The target was protein GrpE from Candidatus Berkelbacteria.

Target sequence: MKKIVKKKVKKSSKIAELTNLVKIKQAELINLQNRFEAQKKSLFLYANENLILDILPILDNFKRSTEHLPKELENDNWAKGINLIEKQLEEMLKNNGLERIIVEIGNEFDPNLHDAIEGEGEKINEIVLDGYKLNSKVIRPAKVKVN

Starting antibody Fv: VH: EVQLQESGPSLVKPSQTLSLTCSVTGDSITRGSWSWIRKFPGNKLEYMGYIDSSGKTFYHPSLKSRISITRDTSKNQHYLQLSSVTTEDTATYYCANQQYDYWGEGTLVTVSA VL: DIVLTQSPATLSVTPGDSVSLSCRASQSVKNKLHWYQQKSHESPRLLIKYADELESGIPSRFSGSGSGTDFTLSINSVETEDFGMYFCQQWRKRRLTFGGGTKLEIK

In silico complex, binder last:
């Protein structure tokens, strides 16, 4: 009787210990699965980040060219074609999650979105280079001048 | 998947210069601004300053006479120097990116004789 | 200098409770305020941007509200993983400051 009770209690205590260990490991597995799903989502959202960053200087050059278009070429079919190519590139990038950071003269400087290359004031007085977000992540801040 | 890691001495004597390195992987330090923040005993956070993509710096006015933030773009590192330290500079020092969505692990620096 | 005053300093709750943490600015910061969580032995983690925008990857039980001088971080049904320090940060006038923090702890 005494040995049987002692053996049963030891066996029951070990079952409780192993049951608790299983619960701990299940929680750890759930946490690992959640981390893996988060990593997978981030990979899908940002896999093209470096390629998009390499394309942005080309887009910048298109914008600079169209901003400096001579008046005598405003209705030129070649110049209109270049504008259409720029807009197609922007639309393709937008469809892949790229968003331009909207900046207007007189807006307040936002250190999360902007990089002030000149001035120490609080208001934007010039946009030097457009900034961009990829799926809500800032991948390039806008370069601005402040008062 | 930007990663930041602070490194440097954990013990500094009063009146000396505290020097820390922030090593960045997964992004170029020339694409944005990088900040230094410290947490004092008692859980008070203090913004110290930043270095922008062009290498220009901005410092909190209370630290301006003692702080220097520099960088080495070839190593993708930026550095904090804080001169004339006292025991009041004992803190955990963090580096962070411009959007503050990536922080380093932090390094405790104790200033003690 | 914009001072951020967080209250309460410590908040003791049971998991499952819903809580609100306050951040009051000494002058208007409009919506230029972020919220952070810092657990023991971890780095600060961005929770809320621009007073009310939930950061990607942050559980929907977190929410932010307020503008100007009065801001609130709400946690609907606190989980055991939520205990730790919470900080607000403002950046309205290029002089970034942090609040003193609220410690969320188990009752």
């Amino acid at each position: 009787m005494k040995k049987i009770v002692k053996k049963k209690v030891k066996k029951s205590s070990k079952i409780a210990e192993l049951t608790n260990l299983v619960k701990i490991k299940q929680a750890e597995l759930i946490n690992l699965q959640n981390r893996f799903e988060a990593q997978k989502k981030s990979l899908f959202l940002y896999a093209n980040e470096n390629l998009i960053l390499d394309i942005l200087p080309i887009l910048d050059n298109f914008k600079r060219s169209t901003e400096h278009l001579p008046k005598e070429l405003e209705n030129d079919n070649w110049a209109k074609g270049i504008n259409l190519i720029e807009k197609q590139l922007e639309e393709m990038l937008k469809n892949n999650g790229l968003e331009r950071i909207i900046v207007e003269i007189g807006n307040e400087f936002d250190p999360n979105l902007h990089d002030a290359i000149e001035g120490e004031g609080e208001k934007i007085n010039e946009i030097v280079l457009d900034g961009y977000k990829l799926n809500s992540k800032v991948i390039r801040p806008a370069k601005v001048k402040v008062n | 998947e930007v990663q930041l890691q602070e490194s440097g001495p954990s013990l500094v004597k009063p009146s000396q210069t505290l020097s820390l390195t922030c090593s960045v992987t997964g992004d170029s330090i020339t694409r944005g601004s990088w900040s230094w923040i410290r947490k004092f005993p008692g859980n008070k956070l203090e913004y110290m300053g930043y270095i922008d993509s062009s290498g220009k710096t901005f410092y909190h006015p209370s630290l301006k006479s003692r702080i220097s933030i520099t960088r080495d773009t070839s190593k993708n590192q930026h550095y904090l120097q804080l001169s004339s330290v006292t025991t009041e500079d004992t803190a955990t020092y963090y580096c962070a990116n411009q959007q503050y969505d990536y922080w380093g692990e932090g390094t405790l620096v104790t200033v003690s004789a | 200098d914009i001072v951020l005053t967080q209250s309460p300093a410590t908040l003791s709750v049971t998991p499952g409770d819903s809580v609100s943490l306050s951040c009051r600015a000494s002058q208007s910061v409009k919506n230029k305020l972020h919220w952070y969580q810092q657990k023991s032995h971890e780095s600060p983690r961005l929770l809320i941007k621009y007073a009310d925008e939930l950061e990607s990857g942050i559980p929907s039980r977190f929410s932010g509200s307020g503008s100007g001088t009065d801001f609130t971080l709400s946690i609907n049904s606190v989980e055991t993983e939520d205990f730790g320090m919470y900080f607000c940060q403002q950046w309205r006038k290029r002089r970034l400051t942090f609040g003193g923090g609220t410690k969320l702890e188990i009752k």

None of these binders was made or assayed, so every structure and binding effect described here is a prediction.

The first trial made HC R31Y in CDR-H1, where the arginine rested against Leu53 on a GrpE helix. (HC and LC mark the binder's heavy and light chains, each numbered sequentially; residues without either label are GrpE's.) Predicted binding after the mutation was worse than that of the starting design, which remained the template, the best design so far and the basis for the next trial. The variant could not be placed on the target with confidence, so one can only suspect that a rigid, neutral ring suited this spot less than a flexible, charged chain.

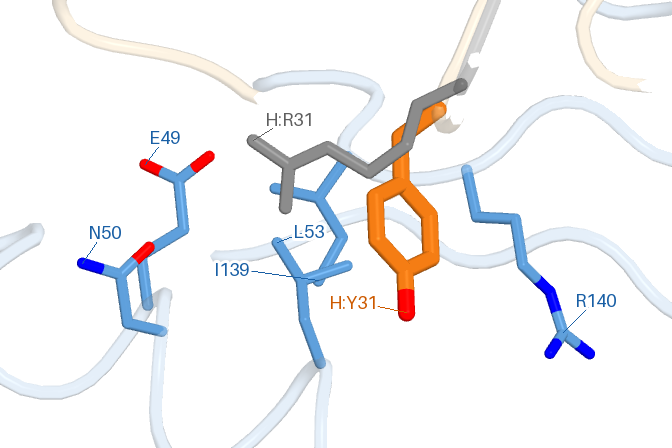
HC R31Y near GrpE Glu49, Leu53 and Ile139, with the old side chain in gray, the new one in orange and target residues in blue. These views use one predicted model apiece and draw its polar contacts as dashes; some don't hold up in repeat predictions, and the text doesn't count them.

The second trial combined HC R31T+Y100W+Y102R with LC R94S. HC Arg31 lay against Leu53, while HC Tyr100 and HC Tyr102 in CDR-H3 only grazed Asn112 and Lys137, respectively. LC Arg94 in CDR-L3 leaned on Phe109 and hydrogen-bonded to the backbone of Glu120 and Gly121. The variant's modelled affinity was lower than the template's, and the mutations were dropped. No reliable binding mode emerged. Removing the well-engaged arginines was a plausible cause, but the individual effects could not be separated.

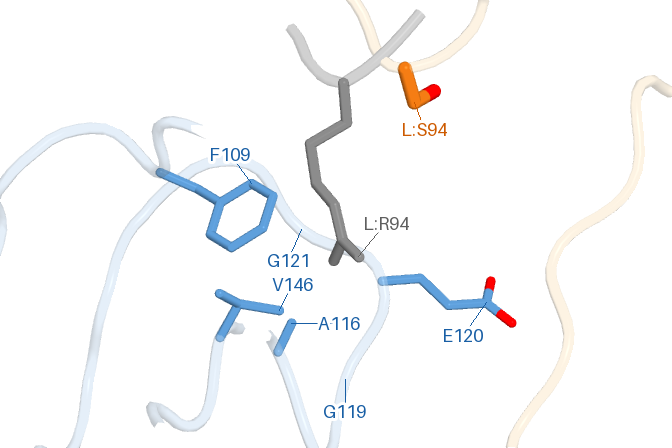
LC R94S with GrpE Phe109, Glu120 and Gly121.

The third trial made HC Y50R in CDR-H2, where the tyrosine had no lasting contact with GrpE. Its predicted effect was to improve binding, and the variant became the template. HC Arg50 packed against Phe109 and Pro111, hydrogen-bonded to the backbone of Pro111 and His114, and formed a salt bridge with Asp115. Nearby, HC Asp52 gained a hydrogen bond to the Ala116 backbone, and HC Ser54 and HC Lys56 settled against Ile117. Arginine probably had the reach and the hydrogen-bond donors to engage an acidic loop that tyrosine had missed.

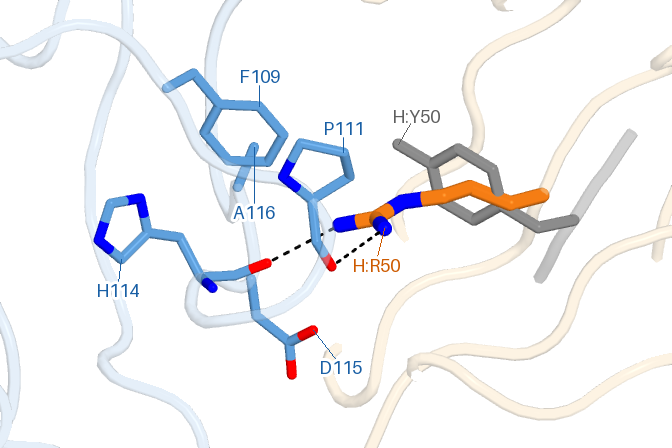
HC Y50R with GrpE Phe109, Pro111, His114 and Asp115.

The fourth trial made HC D52N in CDR-H2. The aspartate bonded to the Ala116 backbone and sat against Asp115 despite their like charges. The computed verdict was greatly reduced binding, and the template was kept. The variant had no dependable pose. Removing a repulsion would ordinarily be expected to help, and the contacts did not explain the loss.

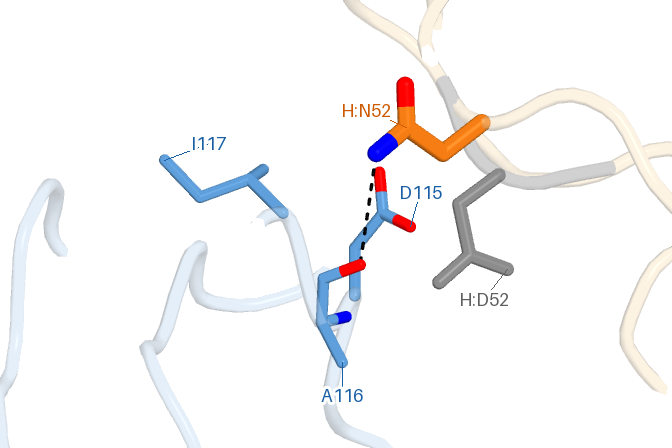
HC D52N beside GrpE Asp115, Ala116 and Ile117.

The fifth trial joined HC R50I to LC K30R+H34N+R94M. HC Arg50 engaged the loop from Phe109 to Asp115. In CDR-L1, LC Lys30 formed a salt bridge with Glu108, and LC His34 a hydrogen bond with Asn112. LC Arg94 contacted Phe109, Gly119 and Glu122. Built from the template, this variant was predicted to be much the weaker binder and was discarded. Its placement was uncertain. Isoleucine and methionine cannot reproduce arginine's polar bonds, which may have mattered, though no single mutation could be blamed.

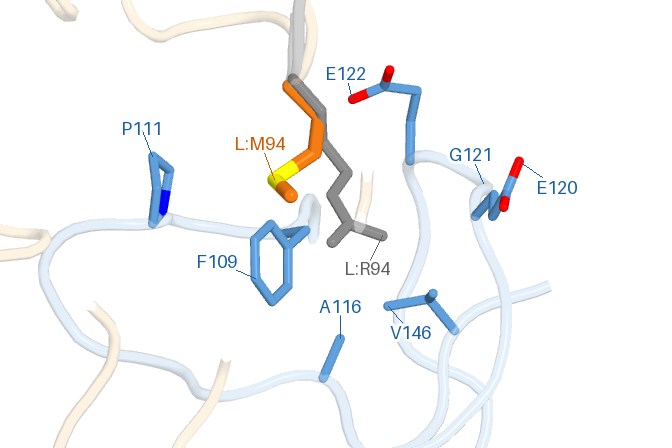
LC R94M, with the variant laid onto the earlier design's pose, near GrpE Phe109, Gly121 and Glu122.

The sixth trial made LC K32R in CDR-L1, where the lysine just brushed Glu108. With this mutation the modelled complex stayed about as strong as before, and the template did not change. The arginine hydrogen-bonded to the Phe109 backbone and lay against Asp110. These contacts apparently added little, perhaps because they only repaid the cost of immobilizing a flexible, well-hydrated side chain.

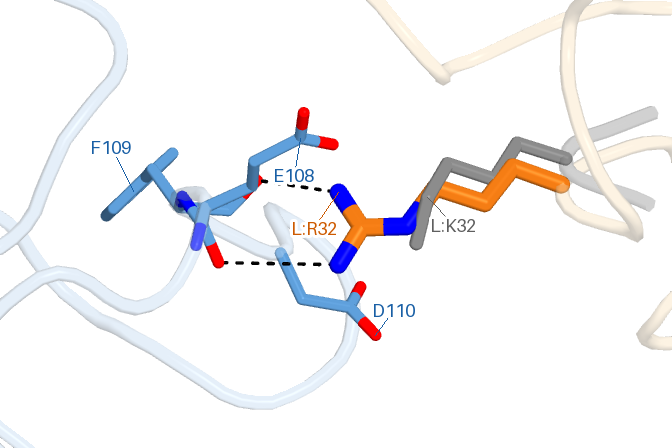
LC K32R beside GrpE Glu108, Phe109 and Asp110.

The seventh trial combined HC S33A+R50Y+Y100F with LC D52S. HC Arg50 held the Phe109 to Asp115 loop, HC Ser33 and HC Tyr100 made glancing contact with Asp115 and Asn112, respectively, and LC Asp52 in CDR-L2 had no regular partner. The predicted effect was to reduce binding sharply, so the template stood. None of the new residues engaged GrpE consistently. HC Asp52 also lost its hold on Asp115 and Ala116, and HC Lys56 left Ile117. Reversing the third trial's mutation was the likeliest cause, although the others may have contributed.

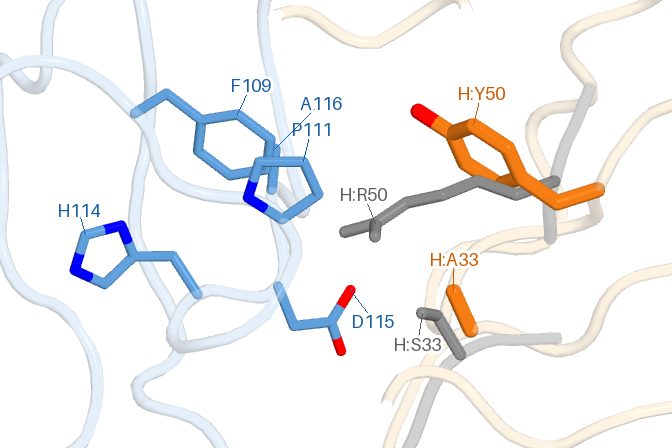
HC S33A+R50Y with GrpE Phe109, Pro111, His114 and Asp115.

The eighth trial made HC R31V. In the current template, this arginine formed a salt bridge with Glu49 as well as touching Leu53. The verdict was a large drop in predicted binding, and the arginine was retained. No convincing pose was found. Since both an aromatic and a small branched residue had fared worse here, hydrophobicity alone seemed unable to replace arginine's reach and polar tip.

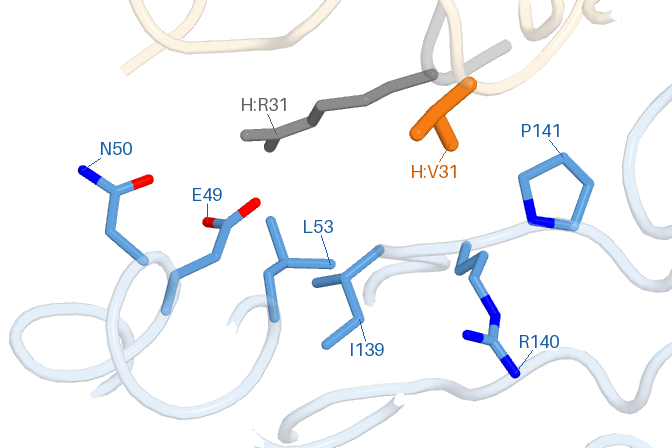
HC R31V near GrpE Glu49, Leu53 and Ile139.

The ninth trial made LC K93Y in CDR-L3, where the lysine lay against Glu122. The variant was modelled as a far weaker binder than the template and was set aside. Tyrosine still touched Glu122, but neighbouring LC Arg92 lost its packing against Glu108. Positive charge may have been useful beside these glutamates even without a salt bridge from the lysine, though the modest contact changes did not account for so large a loss.

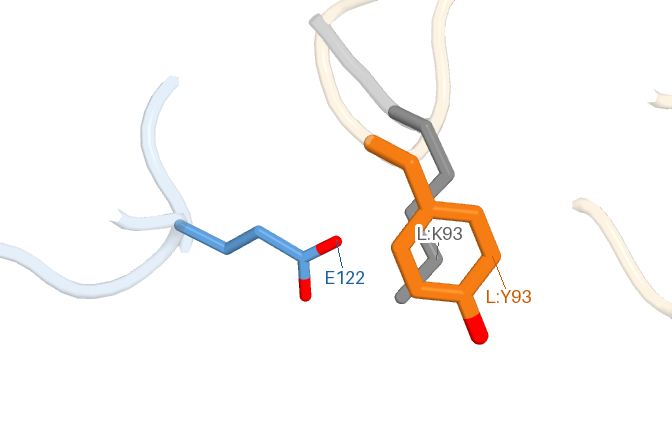
LC K93Y beside GrpE Glu122.

The tenth trial combined HC D52N with LC K32R+W91N+R92K. HC Asp52 contacted Asp115 and Ala116, and LC Lys32 skimmed Glu108. In CDR-L3, LC Trp91 covered Asp110 and Pro111, while LC Arg92 packed and formed a salt bridge with Glu108. Owing to these mutations, the predicted complex strengthened, and all four entered the template.

LC Asn91 kept the Pro111 contact and hydrogen-bonded to Asp110 and Asn112. LC Arg32 formed a salt bridge with Asp110 and bonded to the backbone of Glu108 and Phe109, while LC Lys92 preserved the Glu108 pairing. HC Asn52 kept the aspartate's contacts without its repulsion, although HC Arg50 lost its Phe109 packing, His114 bond and Asp115 salt bridge. A richer polar network around Asp110 may have outweighed those losses. Alone, HC D52N had been very harmful and LC K32R neutral, so the gain seemed to depend on the accompanying mutations.

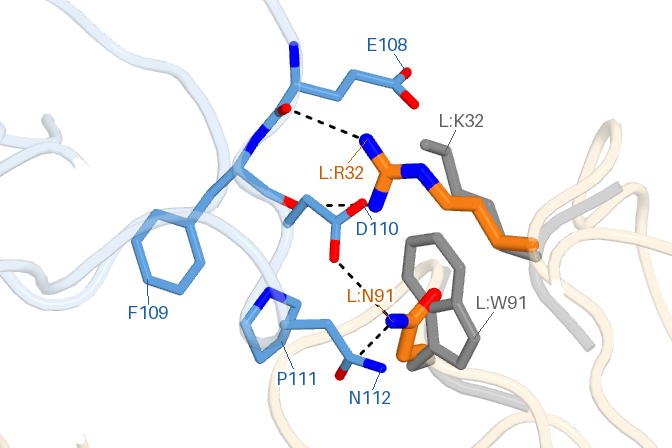
LC K32R+W91N along GrpE Glu108 to Asn112.

The eleventh trial made HC S53H in CDR-H2, where the serine hydrogen-bonded to Asp115 through both backbone and side chain. Computed binding afterward was worse than that of the template, which was kept. Histidine packed against and hydrogen-bonded to Asp115 and Lys143, but the backbone bond disappeared. The small serine probably allowed a close approach to Asp115 that was worth more than the added contacts.

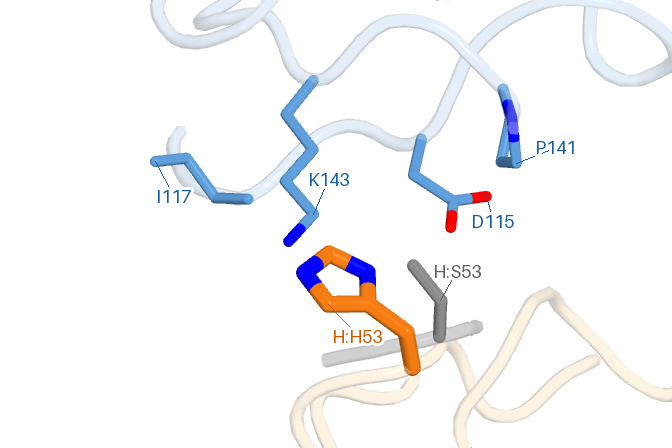
HC S53H with GrpE Asp115 and Lys143.

The twelfth trial made HC G32F in CDR-H1, where the glycine scarcely reached Asp115 and Pro141. The variant's predicted affinity was higher, and it became the template. The ring packed against Val138, Ile139 and Pro141. HC Arg31 regained its Glu49 salt bridge and bonded to the Ile139 backbone, and HC Lys56 returned to Ile117. The side chain likely covered an underused hydrophobic patch, and replacing glycine may also have steadied the CDR.

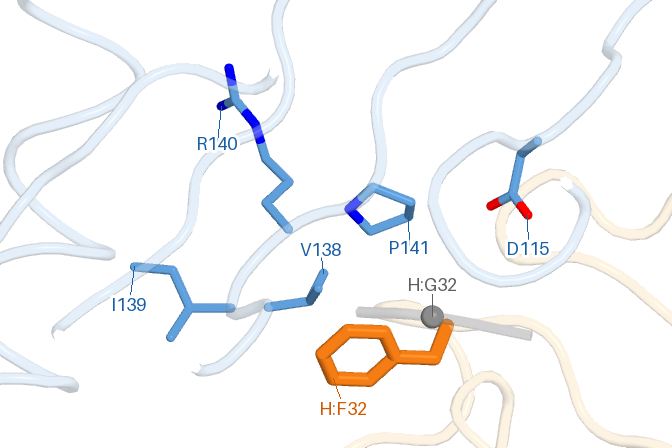
HC G32F with GrpE Val138, Ile139 and Pro141.

The thirteenth trial made LC N31D, at a CDR-L1 position with no persistent target contact. It did essentially nothing to predicted binding and was not adopted. The aspartate also stayed clear of GrpE, which presumably explained why an added negative charge was tolerated opposite an acidic site.

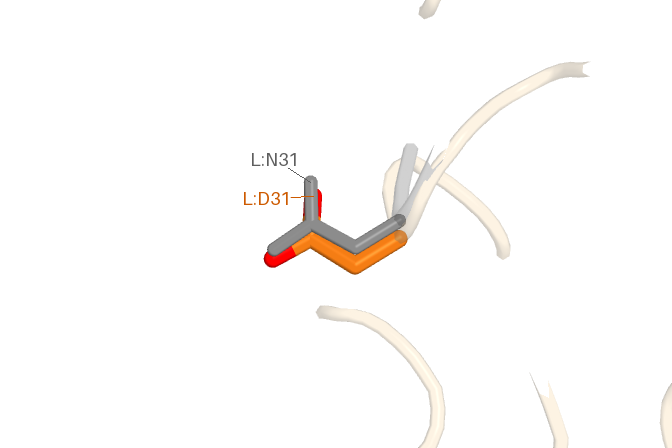
LC N31D, with no GrpE residue close enough to be drawn.

The fourteenth trial made LC V29I in CDR-L1, where the valine did not steadily touch the target. The computed verdict was roughly unchanged binding, and the template stayed. Isoleucine found no partner on GrpE either, as might be expected of a conservative change outside the contact surface.

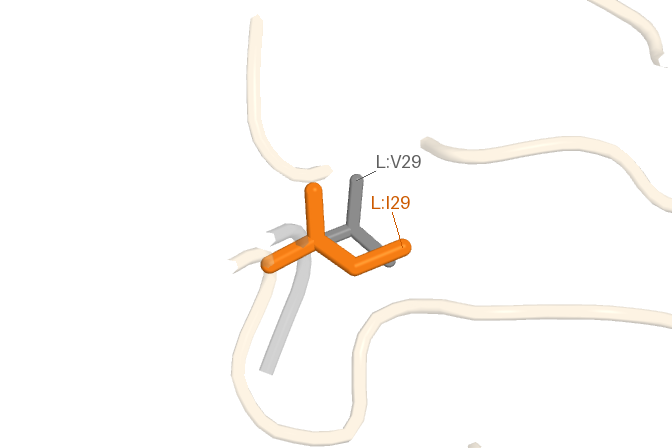
LC V29I, with no target residue near enough to show.

The fifteenth trial made HC Y100L in CDR-H3, where the tyrosine now rested on Asn112. The variant was predicted to be neither clearly stronger nor weaker than the template and was not carried forward. Leucine made no stable contact, and HC Gln99 lost its packing against Val138. Both lost contacts therefore seemed to contribute little.

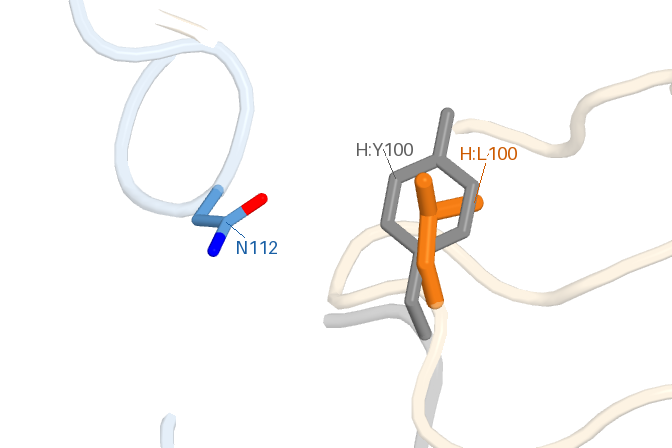
HC Y100L near GrpE Asn112.

The sixteenth trial made HC F32L, replacing the ring that covered Val138, Ile139 and Pro141. The modelled complex held about as well as before, and the template kept phenylalanine. Leucine touched the same patch only lightly, and HC Arg31 lost its Glu49 salt bridge. Neither an aromatic ring nor that bridge appeared essential, so light hydrophobic cover, or simply a less flexible backbone, may have supplied the advantage over glycine.

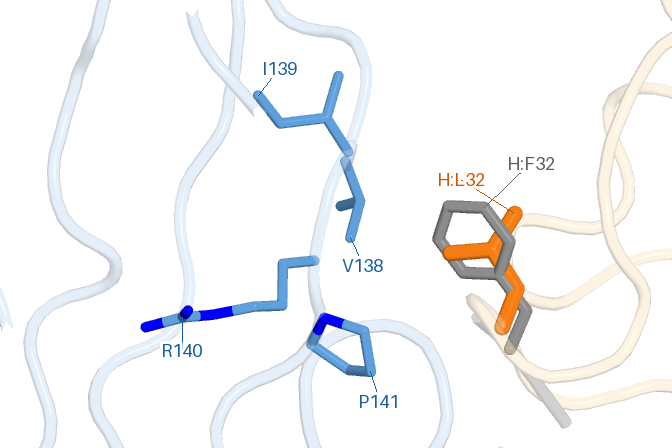
HC F32L with GrpE Val138, Ile139 and Pro141.

The seventeenth trial combined HC S53H+Q99T with LC K30V+N91I. HC Ser53 bonded to Asp115, and HC Gln99 in CDR-H3 bonded to the Asn112 backbone and touched Val138. LC Lys30 paired with Glu108, while LC Asn91 bonded to Asp110 and Asn112 and lay against Pro111. Predicted binding was worse than that of the template, which was retained.

HC His53 contacted Asp115 and Lys143 but again lacked the backbone bond. HC Thr99 and LC Ile91 still packed against the target without hydrogen-bonding to it, and LC Val30 lost Glu108. HC Arg50 recovered its Asp115 salt bridge and LC His34 its Asn112 bond, but these probably did not offset the polar contacts given up. Only HC S53H had been shown to be unfavourable on its own.

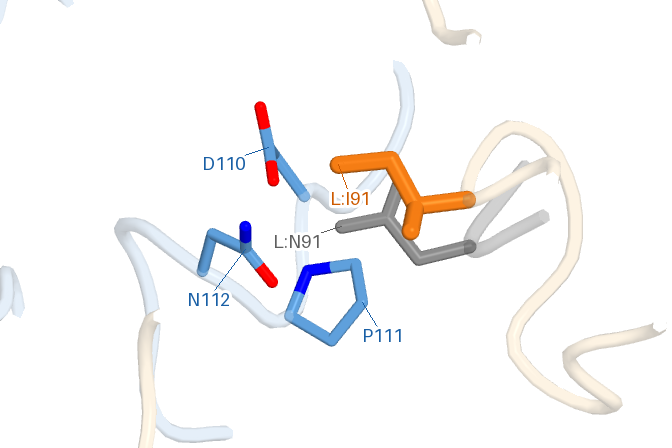
LC N91I with GrpE Asp110, Pro111 and Asn112.

The best design overall came from the twelfth trial. It carried HC G32F+Y50R+D52N and LC K32R+W91N+R92K, had a confidently modelled interface, and was predicted to bind far better than the starting Fv.

Final design: VH: EVQLQESGPSLVKPSQTLSLTCSVTGDSITRFSWSWIRKFPGNKLEYMGRINSSGKTFYHPSLKSRISITRDTSKNQHYLQLSSVTTEDTATYYCANQQYDYWGEGTLVTVSA VL: DIVLTQSPATLSVTPGDSVSLSCRASQSVKNRLHWYQQKSHESPRLLIKYADELESGIPSRFSGSGSGTDFTLSINSVETEDFGMYFCQQNKKRRLTFGGGTKLEIK

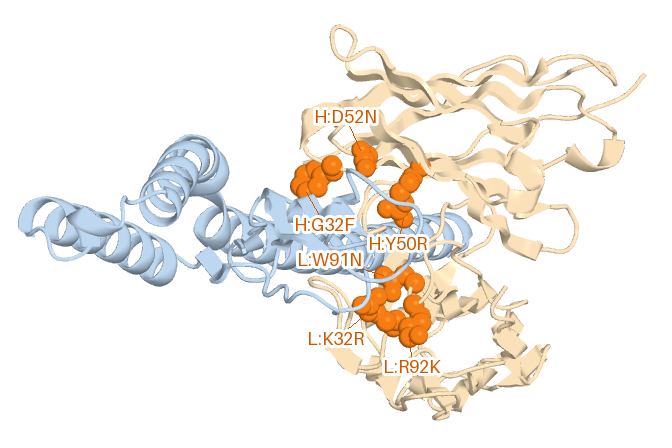
The whole final complex, with GrpE in pale blue, the binder in pale orange and side chains that differ from the start as orange spheres.

Taken together, the predictions favoured positive charges and hydrogen-bonding side chains along GrpE's acidic stretch from Glu108 to Glu122. LC Lys30 and LC Lys92 met Glu108, LC Arg32 and LC Asn91 met Asp110, and LC Lys93 and LC Arg94 lay against Glu122, although most of these were judged in combination. The heavy chain did best with the long HC Arg50 reaching the Pro111 backbone and the small, polar HC Ser53 at Asp115. HC Gln98 and LC Tyr50 also hydrogen-bonded to this stretch but were never varied. Beside it, the predictions favoured HC Arg31 against Leu53 and a hydrophobic residue at HC position 32, either phenylalanine or leucine, facing Val138, Ile139 and Pro141.

The predictions argued against neutral replacements for HC Arg31, HC Arg50 or LC Lys93, against bulk at HC position 53, and against making HC D52N alone. Combinations that traded polar contacts for hydrophobic side chains also fared poorly, while the single mutations at LC positions 29 and 31 and HC position 100 made little predicted difference.